Interviewer: The target, a bacterial toxin, begins with a methionine that a nanobody surrounds with both loop and framework residues. Each chain is numbered sequentially, with no antibody scheme.

The target is: MRVVKETFGFDWDEGNREKPRSHGLTPEETEEAFFDENKVAFADWKHSAKEQRITLLGKTKKGRLLNITYMIRAKKIRIITARPINRKEVALYEKAA

The starting nanobody is: DVQLVESGGGSVQAGGSLRLSCAASGRTSRILIMAWFRQAPGKEREFVVAIDLSIGRTSYADSVKGRFTISVDNAKDTVYLQMNSLKPEDTAVYYCAAGEIVSPKERNYDYWGLGTQVTVSS

Predicted complex (target, then binder):
């Protein structure tokens, strides 16, 4: 089992703060998807072994379905990309829920 | 593949404690979630607790909140279930489960142990 450390919040800085906004999302909305009881998450095995990336399909409080790629950095969740879900991904979310 | 082996089951009087272990072996690097389920005789298997290993978040069934605690020993690829204030209603076979996808549904867990019996006498 790969060691996955307990996380304590989100890691936002100048390098990633604007990424959600390019798709009309606030950082706060993006964080909401992690608390979706029906969230679905799976590993992105395409990247190098240096850092494990996880894709999350989750719903905001207002009902927007998001695709979020994140990693763990310094015991915090670091969001790499965030965007609205696409049609194929809606099916994945609904089948897993 | 992944193998899960439970241990630590046994008999205890009501109010007692037990600690279950689930040792994972094989290709464990792809596991993103681990959980405990239980099944009492004549009943459907039910969710007890899960840990989302990708963010370290735990979820407990209401019937065990405050009494049961899940933990992980990363060095040993082992998950523990500390069960305190045990009740006769906790009597069941306890199963460890693991999945490569985080999801709320039992059917999405890929790997299952054979189970360990817990018996709580009044």
């Amino acid at each position: 089992m790969r060691v996955v450390k307990e996380t304590f919040g989100f890691d936002w800085d100048e390098g990633n703060r604007e990424k959600p906004r390019s798709h009309g999302l606030t950082p706060e909305e993006t964080e909401e998807a992690f608390f979706d009881e029906n969230k679905v998450a799976f590993a992105d095995w395409k990247h190098s072994a240096k850092e494990q990336r996880i894709t999350l399909l989750g719903k905001t409080k207002k009902g927007r379905l998001l695709n979020i790629t994140y990693m763990i950095r310094a015991k915090k969740i670091r969001i790499i990309t965030a965007r609205p879900i696409n049609r194929k991904e809606v099916a994945l979310y609904e089948k897993a829920a | 593949d992944v193998q899960l082996v439970e241990s630590g089951g046994g008999s205890v009087q009501a109010g007692g404690s037990l600690r279950l272990s689930c040792a994972a072996s094989g290709r464990t690097s792809r596991i993103l979630i681990m959980a405990w389920f239980r099944q009492a005789p004549g009943k459907e298997r039910e969710f007890v607790v899960a840990i989302d290993l990708s963010i370290g978040r735990t979820s407990y069934a209401d019937s065990v909140k405050g009494r049961f605690t899940i933990s992980v020993d990363n060095a040993k690829d082992t998950v523990y279930l500390q069960m305190n204030s045990l009740k006769p209603e906790d009597t069941a076979v306890y199963y460890c489960a693991a999945g490569e996808i985080v999801s709320p549904k039992e059917r999405n867990y890929d790997y299952w142990g054979l189970g360990t019996q817990v018996t709580v006498s009044s």

What else does it touch?

Designer: Besides the target's Met1, CDR1 meets Phe42 and Trp45. CDR2 reaches Phe35, Lys39 and Tyr70, while CDR3 lies against Ala41 and the target's C-terminal tail. All structures and changes in binding here are predictions, not measurements.

Interviewer: What's the verdict on Ile33Ala + Lys105Arg?

Designer: Favourable: predicted binding improves, and this becomes the working design. In CDR3, Lys105 only rests against the target's Ala97. Arginine also reaches Ala96 and hydrogen-bonds to the Ala97 backbone, plausibly because its broad guanidinium group suits exposed carbonyls. Position 33, in CDR1, has no steady contact either way, but its contribution can't be separated out.

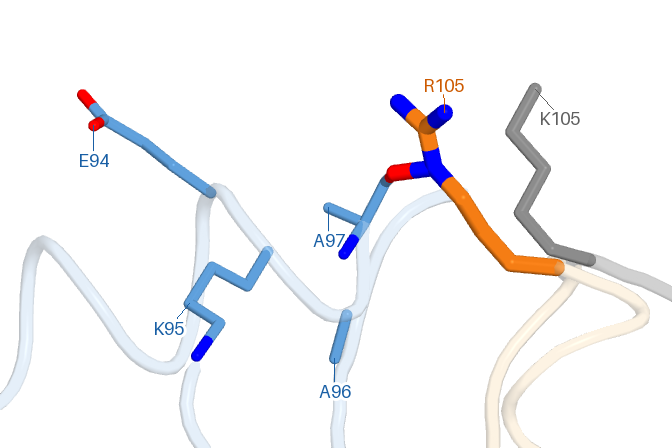
Lys105Arg beside the target's Glu94 to Ala97, with the old side chain gray, the new one orange and target residues blue. Only one of the repeated predictions is pictured each time, with dashes for its possible hydrogen bonds; a bond that most other predictions lack is treated as absent in the text.

Interviewer: Is Ser29Gln likely to strengthen binding?

Designer: No, it's predicted to be about neutral, so serine stays. This CDR1 residue only grazes the target's Met1, Arg2 and Trp45, and glutamine finds no lasting partner. There seems to be little at stake here.

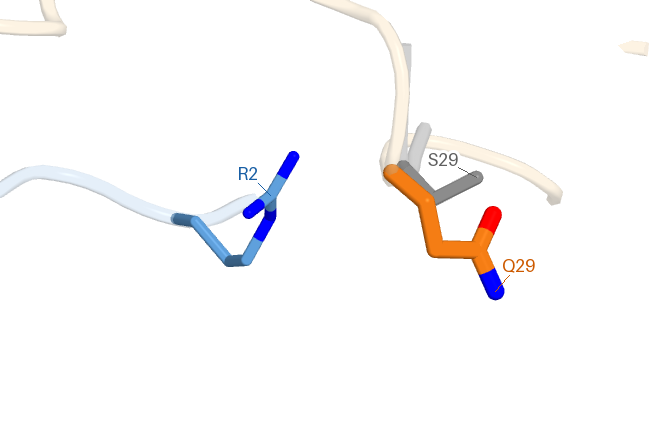
Ser29Gln near the target's Arg2.

Interviewer: Does Arg30Leu make this a weaker binder?

Designer: Yes, far weaker in the prediction, so it's dropped. Arg30 in CDR1 lies against the target's Trp45, and with leucine no reliable complex emerges. A long, positively charged side chain can lie across an aromatic ring, which may be what leucine can't replace.

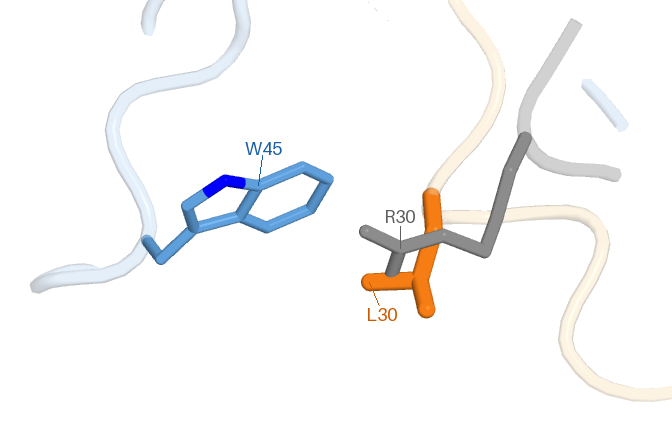
Arg30Leu beside the target's Trp45.

Interviewer: Is Arg30Trp + Val102Ala an upgrade?

Designer: No, a large predicted downgrade, again with no trustworthy pose. Tryptophan offers the target's Trp45 a ring but no charge. In CDR3, Val102 sits against the target's Ala41 and pairs with its backbone, and alanine would supply less packing. Either change could be responsible, and neither is kept.

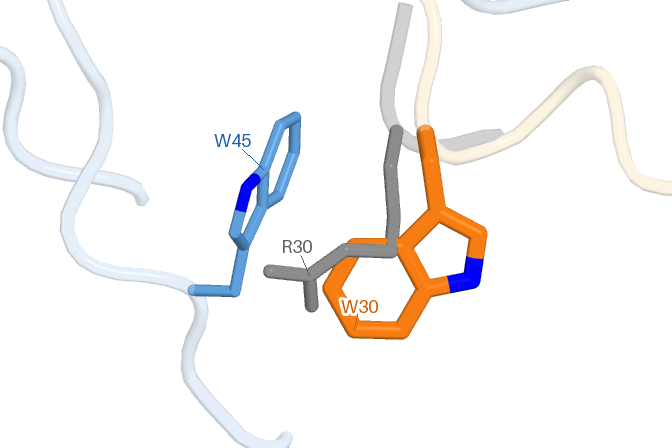
Arg30Trp, laid onto the earlier design's pose, beside the target's Trp45.

Interviewer: Is Ile101Leu + Arg107Ser worse at binding than the working design?

Designer: Yes, it's predicted to be much worse, and we leave it. Both sit in CDR3. Ile101 brushes the target's Val40, Ala41 and Phe42, while Arg107 hydrogen-bonds to the Lys95 backbone. Serine is probably too short for that bond, and leucine's different branching might disturb the loop. Without a dependable pose, both ideas are guesses.

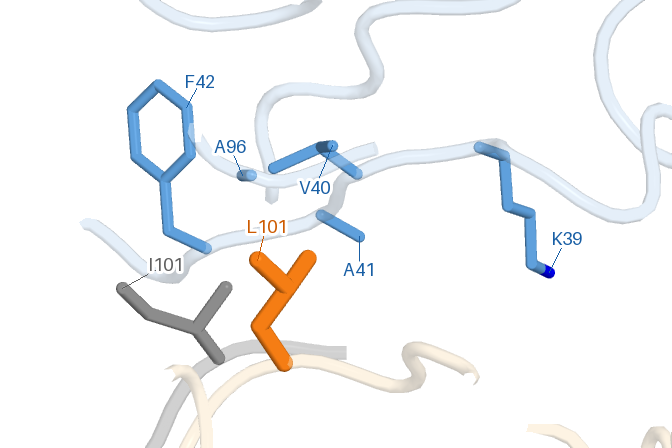
Ile101Leu, laid onto the earlier design's pose, near the target's Val40, Ala41 and Phe42.

Interviewer: Suppose Ser54Thr + Arg57Tyr + Gly99Ser were present. Would this become a poorer binder?

Designer: No, a better one by prediction, and all three join the working design. In CDR2, Thr54 keeps serine's hydrogen bond to the target's Tyr70 and, with its extra methyl, packs against that ring and the target's Ile54. Tyr57 leans on the target's Phe35 as arginine does, without bringing positive charge near Lys39. Position 99, in CDR3, has no steady contact before or after. The binder's Ile55 also gains the target's Phe34, and Val102 gains Lys39, though Asn108 slips off Ala96. Closer packing may explain the gain, but no single change can claim it.

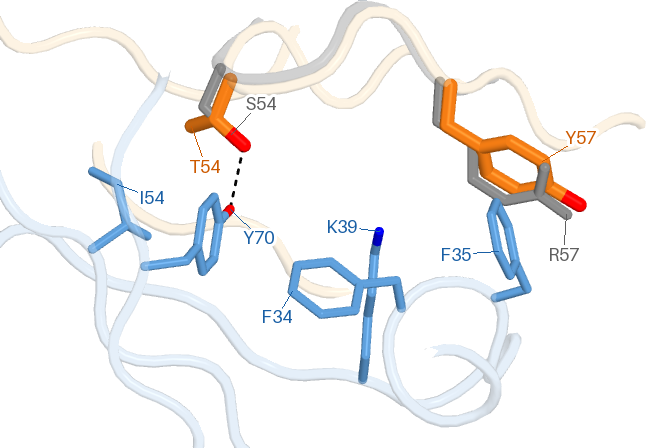
Ser54Thr + Arg57Tyr among the target's Phe34, Phe35, Lys39, Ile54 and Tyr70.

Interviewer: What's the verdict on Thr54His + Tyr57Arg?

Designer: Very unfavourable, with much weaker predicted binding, so neither stays. His54 touches the target's Ile54 and Ile72 but gives up both the packing and the hydrogen bond with Tyr70. Arg57 still meets Phe35, with its charge close to the target's Lys39. The lost bond and charge repulsion could both contribute.

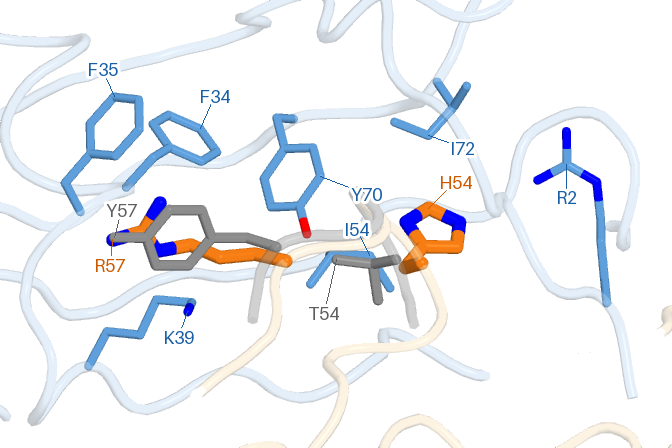
Thr54His + Tyr57Arg near the target's Phe35, Lys39, Ile54, Tyr70 and Ile72.

Interviewer: Is Thr28Gln + Asp52Tyr + Thr54Tyr likely to strengthen binding?

Designer: No, it's predicted to weaken it greatly, and it's discarded. Thr28 in CDR1 holds the target's Met1 through packing and hydrogen bonds, Asp52 in CDR2 forms a salt bridge with Lys39, and Thr54 bonds to Tyr70. The variant has no credible pose. Tyrosine can't supply that salt bridge, and two large rings may crowd CDR2.

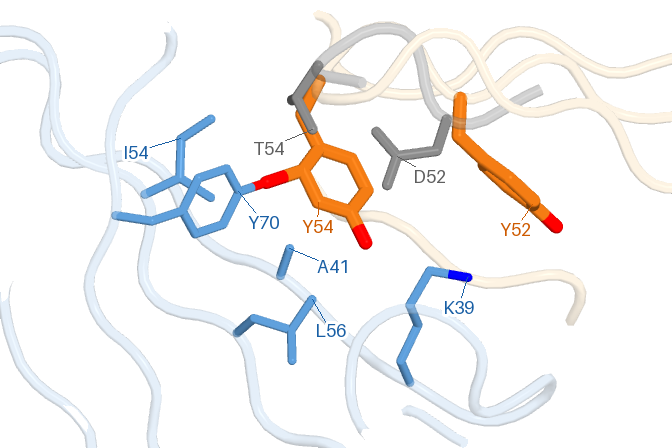
Asp52Tyr + Thr54Tyr near the target's Lys39, Ile54 and Tyr70.

Interviewer: Could you tell me whether Ser29Gln + Val102Ile + Asn108Arg makes a weaker binder?

Designer: Yes, a far weaker one as modelled, so the working design stands. Gln29, neutral on its own earlier, just skims the target's Met1. Ile102 keeps valine's contacts with Lys39 and Ala41, and Arg108 in CDR3 loses asparagine's faint touch on Ala96. Farther off, the binder's Ile55 loses the target's Thr7 and Tyr70. Perhaps the binder shifts, since the local contacts explain little.

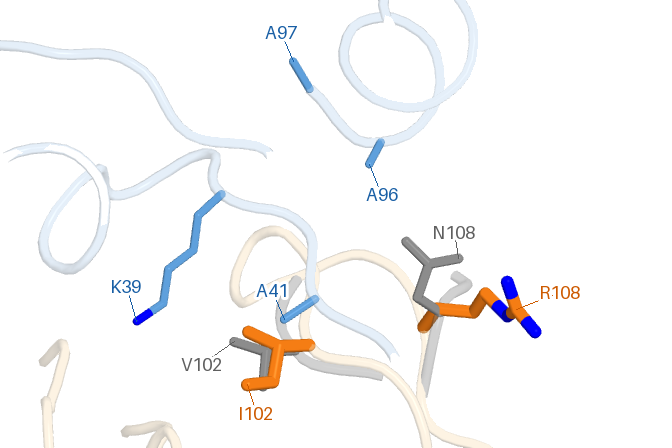
Val102Ile + Asn108Arg near the target's Lys39, Ala41, Ala96 and Ala97.

Interviewer: Would Ile31Tyr + Tyr57Met + Ile101Ala be an upgrade?

Designer: No, a steep computed downgrade, and it isn't adopted. Position 31 in CDR1 trades a glancing contact with the target's Met1 for one with Arg2. Met57 keeps Phe35 and adds Glu37, and Ala101 still meets Phe42. However, the binder's Ile55 again loses Thr7 and Tyr70, and Pro104 leaves the target's Asn38. Those distant losses may outweigh any local gain.

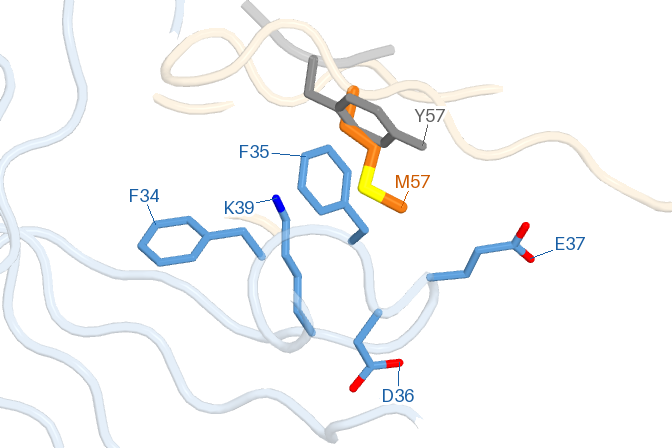
Tyr57Met near the target's Phe35, Glu37 and Lys39.

Interviewer: Does Thr28Ser + Leu32Asp + Ile101Val bind worse than the working design?

Designer: Yes, far worse in the prediction, with no convincing pose, so it's set aside. Leu32 in CDR1 and Ile101 both lie against the target's Phe42. Aspartate would put a charge beside that greasy ring, while valine offers it less surface. Serine also removes a methyl beside the target's Met1. I suspect the aspartate most, though nothing isolates it.

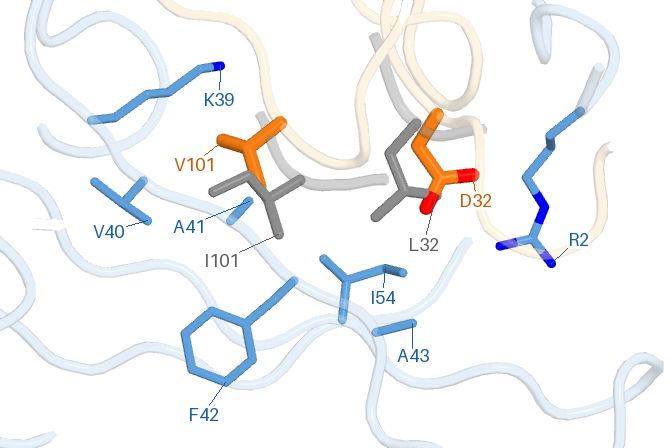
Leu32Asp + Ile101Val, laid onto the earlier design's pose, around the target's Phe42.

Interviewer: Suppose we had Leu53Phe + Ile55Ser. Would the binder be poorer?

Designer: Yes, it's expected to be much poorer, and neither is carried forward. Both are in CDR2. Phe53 keeps leucine's contact with the target's Met1 and adds Val3. Ser55 retains the backbone bond to Thr7 but loses isoleucine's packing on Phe34, Tyr70 and Ile77, and the binder's Thr54 stops packing on Tyr70. A small polar side chain probably leaves that hydrophobic patch poorly filled.

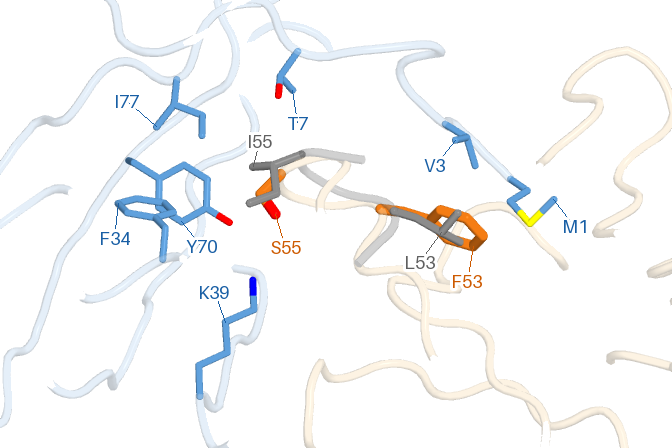
Leu53Phe + Ile55Ser near the target's Met1, Val3, Thr7, Phe34, Tyr70 and Ile77.

Interviewer: And the verdict on Val102Leu?

Designer: Strongly unfavourable: predicted binding falls sharply, so valine stays. Leucine keeps the packing on the target's Lys39 and Ala41, and the backbone bond too. Elsewhere, the binder's Tyr57 gains a bond to the Phe35 backbone, while Thr28 loses packing and a hydrogen bond at Met1. Local contacts don't explain the drop. With alanine and isoleucine also appearing in poorer variants, I infer that valine's size and shape help seat the binder.

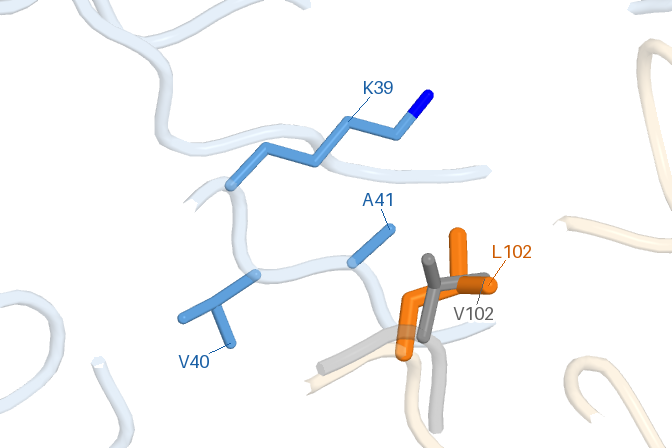
Val102Leu beside the target's Lys39, Val40 and Ala41.

Interviewer: Is Asn108Ala likely to strengthen binding?

Designer: Yes, the prediction is stronger binding, and it enters the working design. Asn108 hardly meets the target's Ala96, and alanine has no steady contact, but the binder's Arg105 now packs on Lys95. A small side chain may let CDR3 settle against the tail, which would also fit bulky arginine appearing here in a poorer variant.

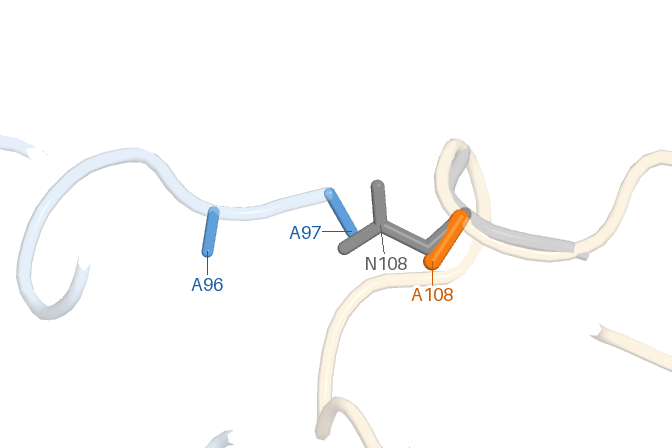
Asn108Ala near the target's Ala96 and Ala97.

Interviewer: I wonder whether Asp52Gln + Ile55Trp + Ser103Tyr makes a weaker binder.

Designer: Yes, far weaker by prediction, and it's passed over. No reliable pose is found. Glutamine lacks Asp52's charge for the target's Lys39. Tryptophan may overfill Ile55's place among Phe34, Tyr70 and Ile77, and tyrosine probably can't reproduce the short hydrogen-bonding reach from Ser103 in CDR3 to the target's Ala96 backbone.

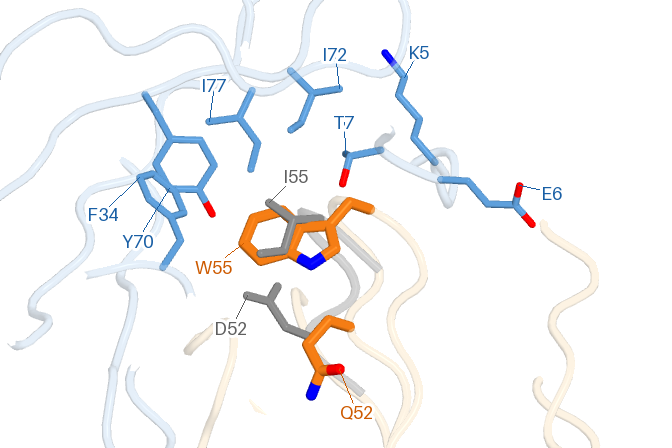
Asp52Gln + Ile55Trp, with the target's Thr7, Phe34, Tyr70 and Ile77.

Interviewer: Is Leu32Tyr + Ile55Val + Arg107Lys an upgrade?

Designer: No, a major predicted downgrade, so it isn't kept. Tyr32 retains the target's Trp45 and reaches Arg2 and Ala43, but leaves Phe42. Val55 keeps the hydrophobic contacts yet loses the backbone bond to Thr7, and Lys107 loses arginine's bond to Lys95. New contacts elsewhere, including a salt bridge from the binder's Lys65 to the target's Glu37, apparently don't compensate.

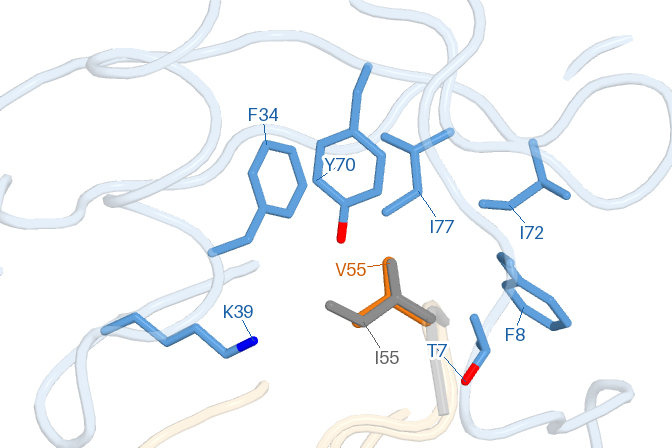
Ile55Val among the target's Thr7, Phe34, Tyr70 and Ile77.

Interviewer: Which design comes out best overall?

Designer: The one carrying Ile33Ala + Ser54Thr + Arg57Tyr + Gly99Ser + Lys105Arg + Asn108Ala. It's predicted to bind far better than the start, with a confidently modelled interface.

Its sequence is: DVQLVESGGGSVQAGGSLRLSCAASGRTSRILAMAWFRQAPGKEREFVVAIDLTIGYTSYADSVKGRFTISVDNAKDTVYLQMNSLKPEDTAVYYCAASEIVSPRERAYDYWGLGTQVTVSS

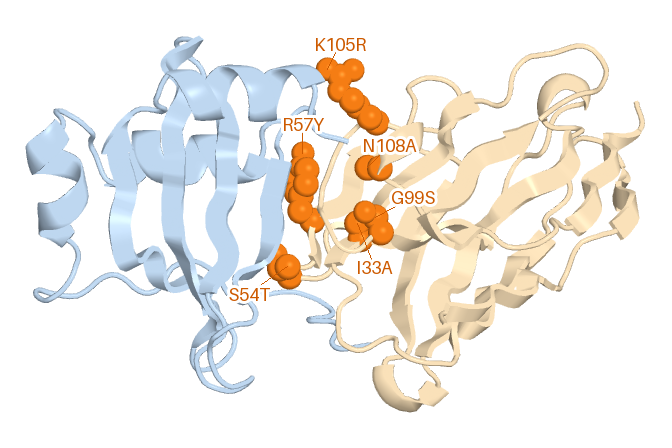
The whole final complex, with the target pale blue, the binder pale orange and the side chains that differ from the start as orange spheres.

Interviewer: So what does this target want from a binder?

Designer: The predictions favour a snug CDR2: negative Asp52 for the target's Lys39, a small hydroxyl side chain at 54 for Tyr70, isoleucine at 55 for the hydrophobic patch, and tyrosine at 57 against Phe35. In CDR1, they favour Arg30 on the target's Trp45, hydrophobic Leu32 on Phe42, and Thr28 holding Met1 alongside the binder's Leu53 and framework Asp77. In CDR3, they favour Val102 against the target's Ala41, Ser103 and arginines at 105 and 107 bonding to the tail's backbone, and a small residue at 108.

They argue against large rings at 52, 54 or 55, positive charge near the target's Lys39, and negative charge beside Phe42. Most of this rests on combined changes. The clearest single lessons in the predictions are to keep Arg30, trim position 108 to alanine, and avoid even a modest enlargement of Val102.